The target was a MoaD family protein from Syntrophomonadaceae.

Target sequence: MKVLFFATLRKVTGCTETEVHGPADLEGVLRELGARYGSAFKEKVFPDGQLSRDVMVMINGHAVEHLGGSKAVVNEDDTIAIFPRLAGG

Starting nanobody, numbered sequentially along the chain: QVQLQESGGGLVQAGGSLRLSCAASGSLLGLILMGWYRQAPGKEREFVAAIFSGGETYYADSVKGRFTISRDNAKNTVYLQMNSLKPEDTAVYYCAVFLYRGGVSEYWGQGTQVTVSS

Here is the predicted structure of the unmutated complex.
Amino acid sequence: MKVLFFATLRKVTGCTETEVHGPADLEGVLRELGARYGSAFKEKVFPDGQLSRDVMVMINGHAVEHLGGSKAVVNEDDTIAIFPRLAGG
Amino acid sequence: QVQLQESGGGLVQAGGSLRLSCAASGSLLGLILMGWYRQAPGKEREFVAAIFSGGETYYADSVKGRFTISRDNAKNTVYLQMNSLKPEDTAVYYCAVFLYRGGVSEYWGQGTQVTVSS
Repeated sequence: MKVLFFATLRKVTGCTETEVHGPADLEGVLRELGARYGSAFKEKVFPDGQLSRDVMVMINGHAVEHLGGSKAVVNEDDTIAIFPRLAGG
Repeated sequence: QVQLQESGGGLVQAGGSLRLSCAASGSLLGLILMGWYRQAPGKEREFVAAIFSGGETYYADSVKGRFTISRDNAKNTVYLQMNSLKPEDTAVYYCAVFLYRGGVSEYWGQGTQVTVSS
């Protein structure tokens, strides 16, 4: 699945997009991204193993709140977009 | 490229209403979201409301129940209806369009001032 980073998250990850393969839910995707990008990512997006209220997550155009939050099912063809609530500037 | 033009800002008394518009020109192929951020003096630009490409809406907690986002797909225009306005809503409001088509693109309007007097 494709993961897109917007606004200040692009500086946290150093990229605008990445790919994650294997996980079946959003929690698994976020754990993989935390392993890749380290504490700065975890603190903003996935503090203490839980999806932060300071970000918005979308799967294929749908807010994850309607899909089970961090337990939302993901498929290999999905697009996941992550947005911070604070955009700088 | 995408260009954004905001309109509808102004001065209003507390408890009043305003409707913001943002017209997008250019292709919205690969649309992720259209939405609104705002920036008060001395603060970071913060999220207000968005409509995702799937049609779902999302609001900051501070505006839930007072603000409504909507989209006219035929005109590529997003609207923000702001009701029960408070002095703390005073800010420059920015339209945002986020796309993915061969890469991530972020487009921002020039902003429209909203001032809510007590």

All structures, and all verdicts on whether binding rose, fell or held, were computed rather than measured.

The first design made S105T in the binder's CDR3, where serine only grazed target F6. With S105T, the binder was predicted to bind less avidly. Threonine made no lasting contact, and so small a difference did not explain the decline. The starting nanobody remained the parent sequence, the best so far and the base for further mutations.

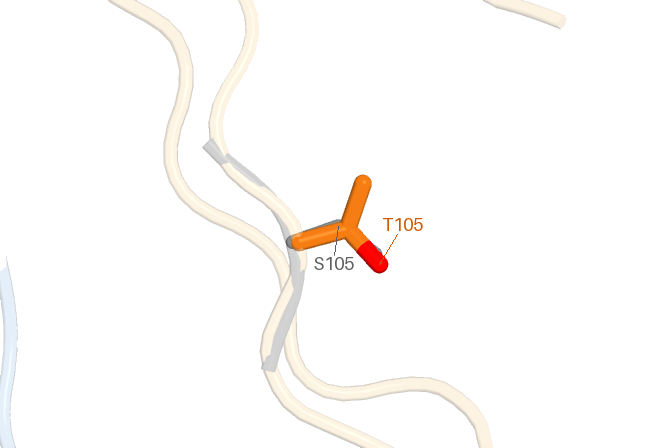
S105T, with the old side chain gray and the new one orange; target residues, blue in close-ups, are too distant to appear here. These views use one predicted model apiece and draw its polar contacts as dashes; the text counts only contacts that most of the models share.

The next design combined L33I in CDR1 with E56L in CDR2. L33 had rested on target F83, while E56 lay against target H62 and H66 and hydrogen-bonded to H66 and the A63 backbone. Predicted binding worsened sharply, and no reliable complex emerged. Leucine's inability to form side-chain hydrogen bonds was a plausible cause, though L33I may have contributed.

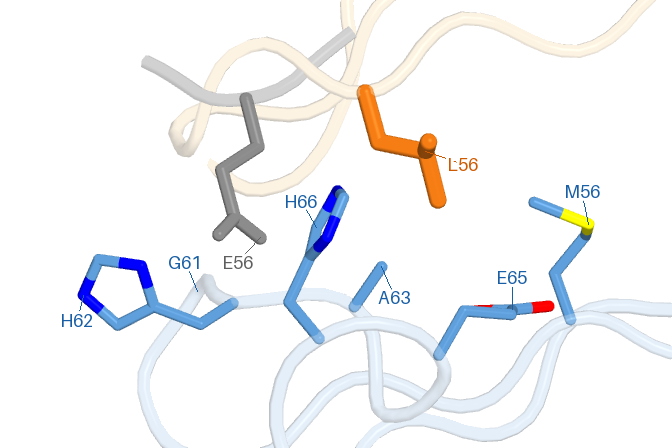
E56L near target H62, A63, E65 and H66.

G54Q was paired with Y100S. In CDR2, G54 had shared a backbone hydrogen bond with target G61; in CDR3, Y100 covered target K2, L4 and E17 and hydrogen-bonded to E17. Modelled binding deteriorated greatly, leaving the binder's placement uncertain. Serine was probably too short to replace the ring, and glutamine may have strained the CDR2 turn.

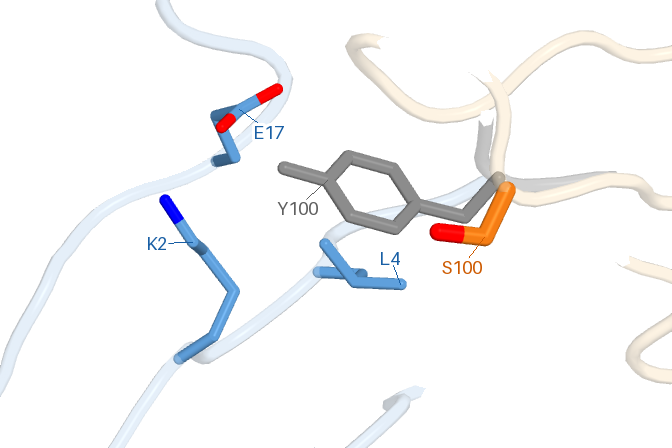
Y100S, overlaid on the parent's pose, with target K2, L4 and E17.

Another design joined F52W with E106R. Binder F52 had contacted target M58 and A63, while binder E106 touched target F6, hydrogen-bonded to the A7 backbone and formed a salt bridge with R10. In the predictions, the pair appeared to compromise binding severely, with no dependable pose. Charge repulsion from target R10 or crowding by tryptophan could each have been responsible.

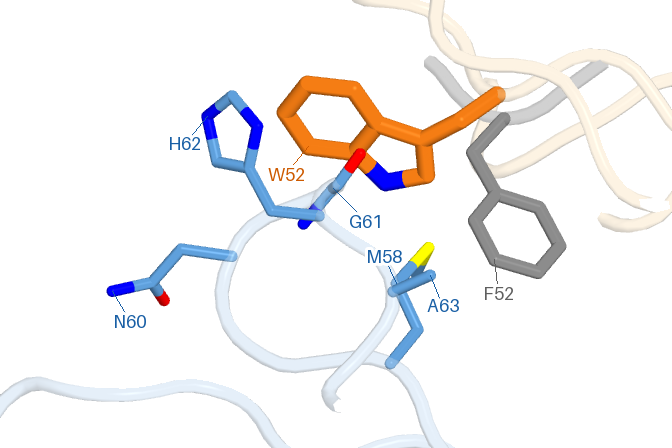
F52W, overlaid on the parent's pose, with target M58, G61 and A63.

V104L lengthened a CDR3 side chain that sat against target L4, F6 and T16. The binder was expected to bind far less avidly, and could not be placed with confidence. Since both residues are hydrophobic, the likely problem was too little room for leucine.

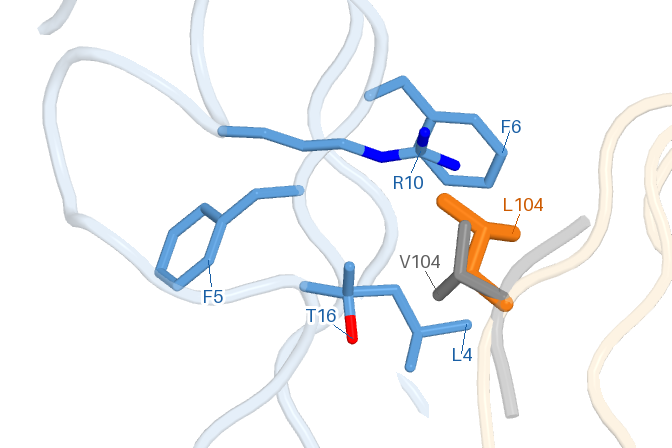
V104L among target L4, F6, R10 and T16.

Y58N replaced a CDR2 tyrosine that lay across target M56, E65 and R85 and hydrogen-bonded to the latter two. Computed binding improved, and Y58N entered the parent sequence. Asparagine kept only the hydrogen bond to target R85. A compact polar group may have suited this charged patch better than a ring, though the contacts alone did not explain the gain.

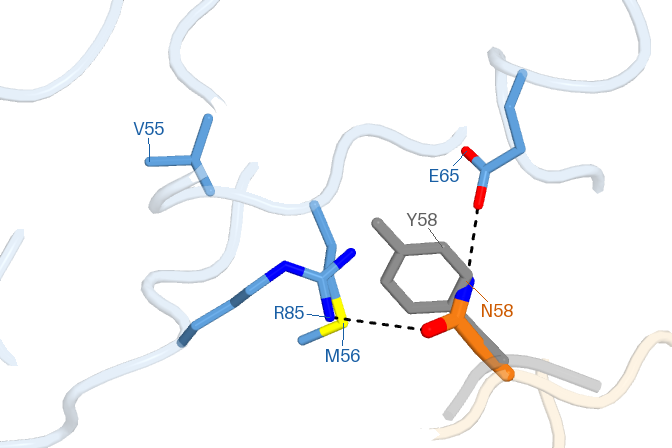
Y58N beside target M56, E65 and R85.

On that parent, I32N was combined with S53K. In CDR1, I32 had nestled against target F6, M58 and F83; in CDR2, S53 only brushed target M58 and G61. Predicted binding deteriorated markedly. N32 scarcely reached target M58, and K53 merely skimmed target G61. Contacts shifted elsewhere too: binder L31 met target M58, while binder R45 lost its backbone bond to target A87. Placing a polar amide on a hydrophobic patch was a likely cost, but the lysine's share was unknown.

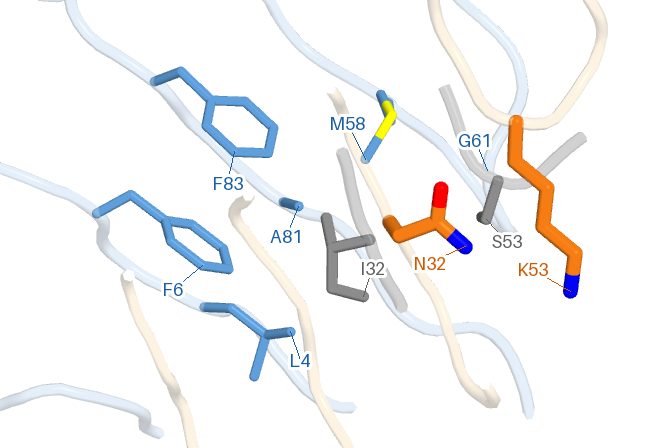
I32N and S53K with target F6, M58, G61 and F83.

G54N and Y100R together changed the glycine bonded to the target G61 backbone and the tyrosine spanning target K2, L4 and E17. They appeared to compromise modelled binding badly, and no trustworthy complex resulted. Arginine might have paired with target E17, but it could also have been repelled by K2, and losing the glycine may have mattered as well.

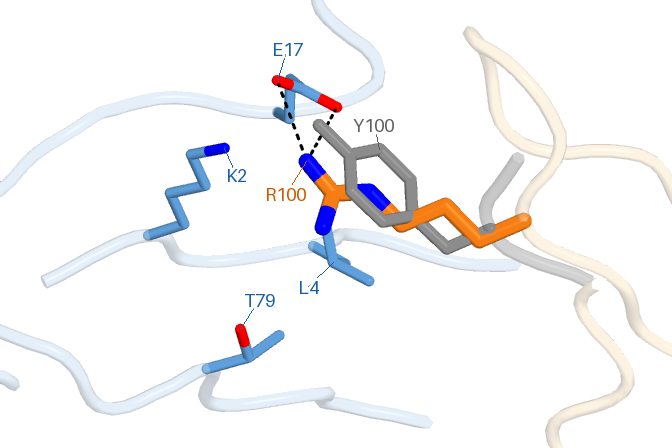
Y100R near target K2, L4 and E17.

G103A added a methyl group to a CDR3 residue in only faint contact with target E17. The binder was predicted to bind much less avidly, with no settled pose. The contacts offered no explanation; altered loop geometry was one possibility.

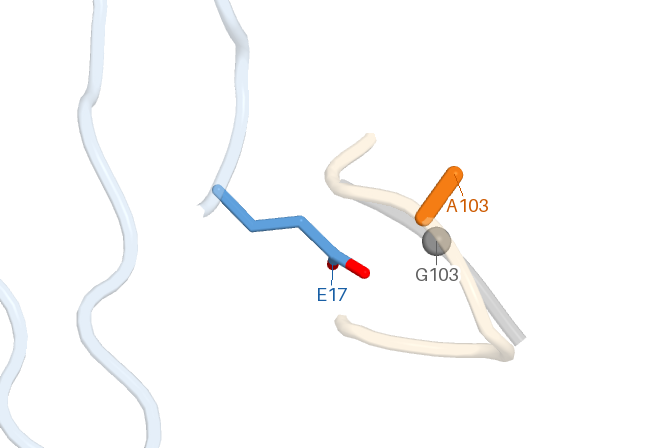
G103A beside target E17.

E106Y replaced the binder glutamate that engaged target F6, the A7 backbone and R10. Computed binding worsened steeply, and the complex could not be modelled reliably. Both substitutions tried here removed the negative charge, suggesting that the salt bridge to target R10 mattered.

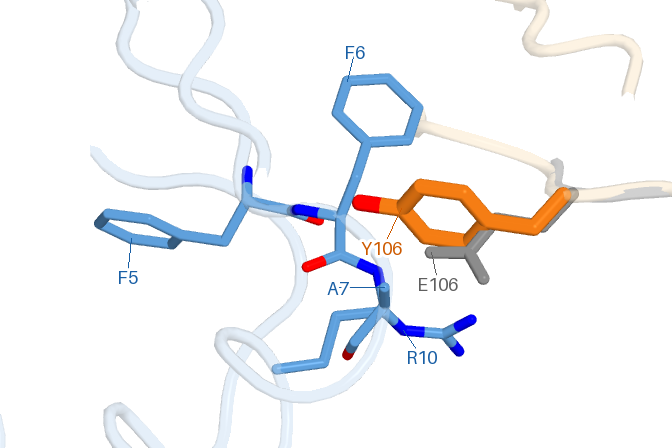
E106Y, overlaid on the parent's pose, with target F6, A7 and R10.

F98Y added a hydroxyl to the CDR3 ring that met target F6 and F83. Predicted binding deteriorated severely, and no convincing arrangement was found. This aromatic cluster probably lacked either the space or a hydrogen-bond partner for the hydroxyl.

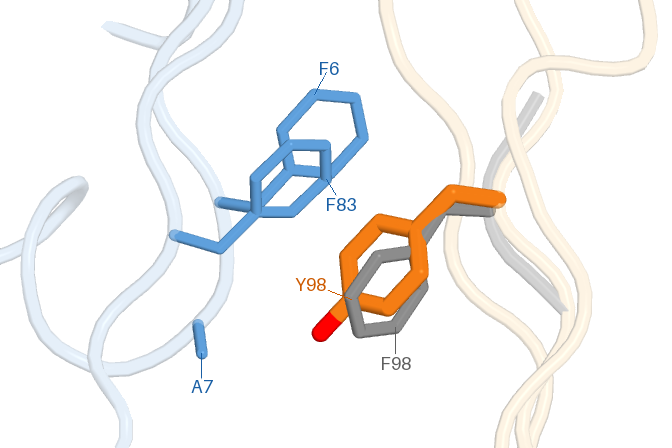
F98Y, overlaid on the parent's pose, with target F6, A7 and F83.

I32L moved the branch point of the binder side chain contacting target F6, M58 and F83. It appeared to boost computed binding, and joined Y58N in the parent sequence. Leucine kept the same partners, and framework E44 gained contact with target L86. Leucine presumably fitted the patch better while preserving the hydrophobic character that asparagine had lacked.

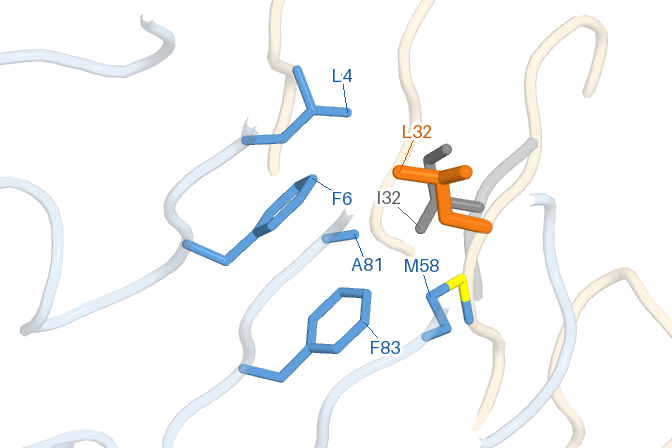
I32L against target F6, M58 and F83.

E56D and V104A shortened two binder side chains. E56 had touched target H62, A63 and H66 and bonded to the A63 backbone, while V104 lay on target L4, F6 and T16. The binder was predicted to bind more avidly, and both mutations were carried forward. D56 retained the backbone bond and contact with target A63 and H66. A104 still met target L4 and F6, and its backbone gained a hydrogen bond to target R10. Binder Y100 and E106 stopped packing against target E17 and F6, respectively. Alanine may have let the loop settle closer, consistent with the V104L result, but neither mutation was tested alone.

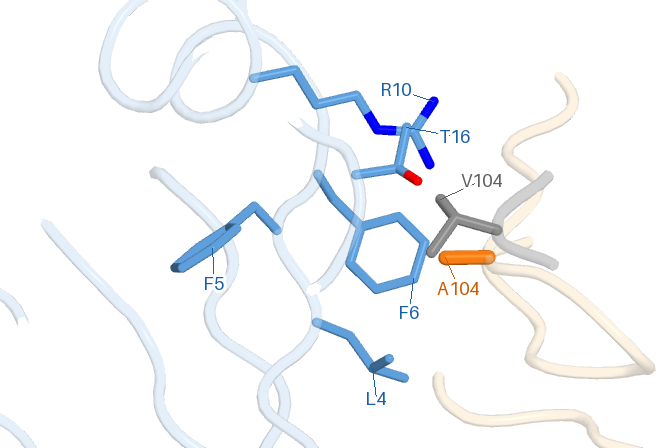
V104A among target L4, F6, R10 and T16.

F52P was combined with G103Q. Binder F52 had covered target M56, M58 and A63, while binder G103 grazed target E17. Modelled binding worsened, and neither was kept. P52 reached only target M58, and Q103 stayed marginal. Binder L33 gained contact with M58 as L32 lost it, and binder D56 lost its bond to target A63. Removing the ring probably loosened this region. A pose survived with glutamine at 103, so the earlier alanine result did not imply a strict need for glycine.

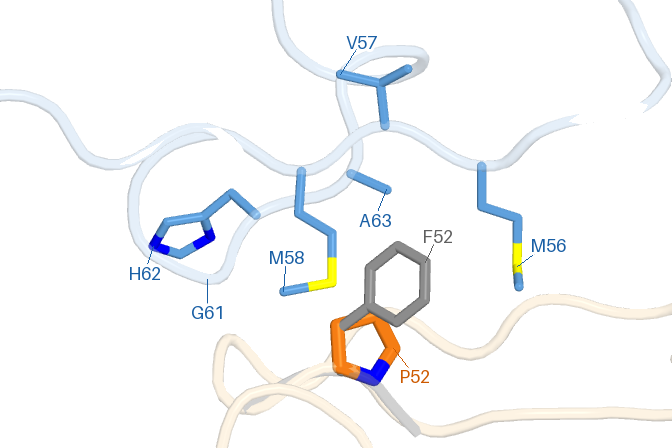
F52P near target M56, M58 and A63.

L33I was then paired with D56G. Binder L33 had touched target F83, and binder D56 had engaged target A63 and H66. Predicted binding deteriorated, leaving the parent sequence unchanged. I33 kept target F83 and added M58, whereas G56 held no stable contact. The lost hydrogen bond was a plausible cause, as with E56L, but both designs also carried L33I.

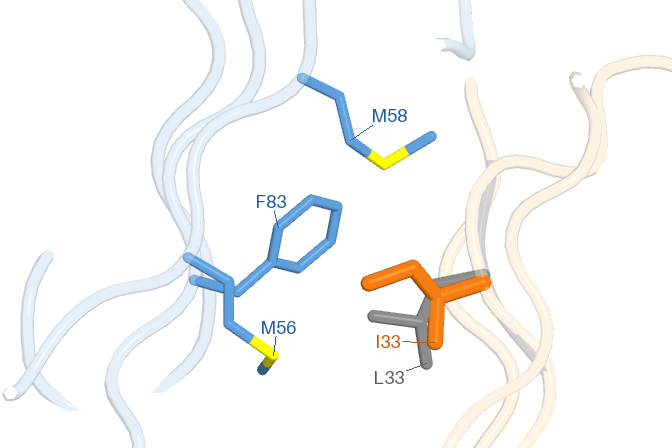
L33I with target M56, M58 and F83.

L33K put a charged side chain where the binder's leucine rested on target F83. It appeared to compromise predicted binding heavily, and no credible pose remained. Burying a charge against this nonpolar surface was probably too costly.

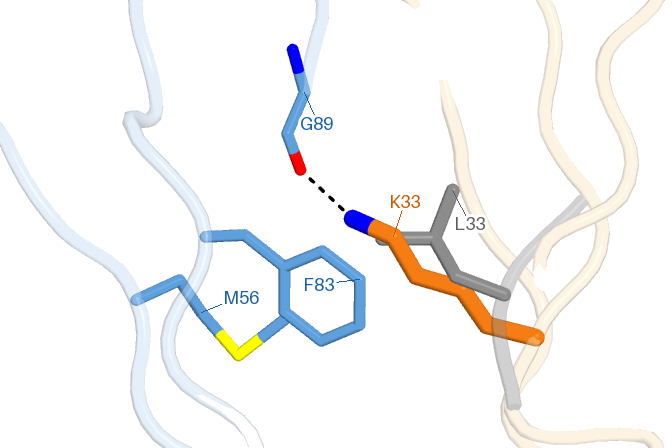
L33K near target M56, F83 and G89.

The best design overall carried I32L, E56D, Y58N and V104A. It had a confidently modelled interface and was predicted to bind far better than the starting nanobody.

Final sequence: QVQLQESGGGLVQAGGSLRLSCAASGSLLGLLLMGWYRQAPGKEREFVAAIFSGGDTNYADSVKGRFTISRDNAKNTVYLQMNSLKPEDTAVYYCAVFLYRGGASEYWGQGTQVTVSS

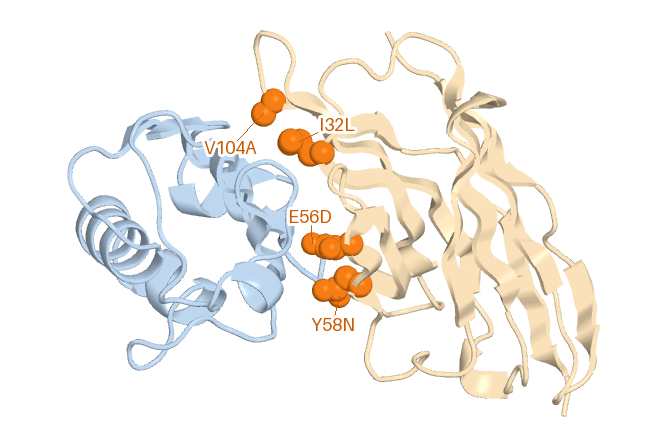
The final complex, with the target pale blue, the binder pale orange and the I32L, E56D, Y58N and V104A side chains as orange spheres.

The predictions favored hydrophobic cover for target F6, M56, M58 and F83, supplied by binder L32, L33, F52 and F98. Around that core they favored compact binder residues: aspartate at 56 bonded to the target A63 backbone, asparagine at 58 facing target R85, and alanine at 104 beside target L4 and F6, with the aspartate and alanine supported only as a pair. They also favored keeping binder E106 opposite target R10, Y100 over target K2 and L4, and the glycines at 54 and 103. Framework Y37, Q39, E44, R45, F47 and W108 held the target's C-terminal tail, although none was varied. The changes to avoid were polar or charged groups in the hydrophobic core, extra bulk at binder position 104, and loss of the acid at 106.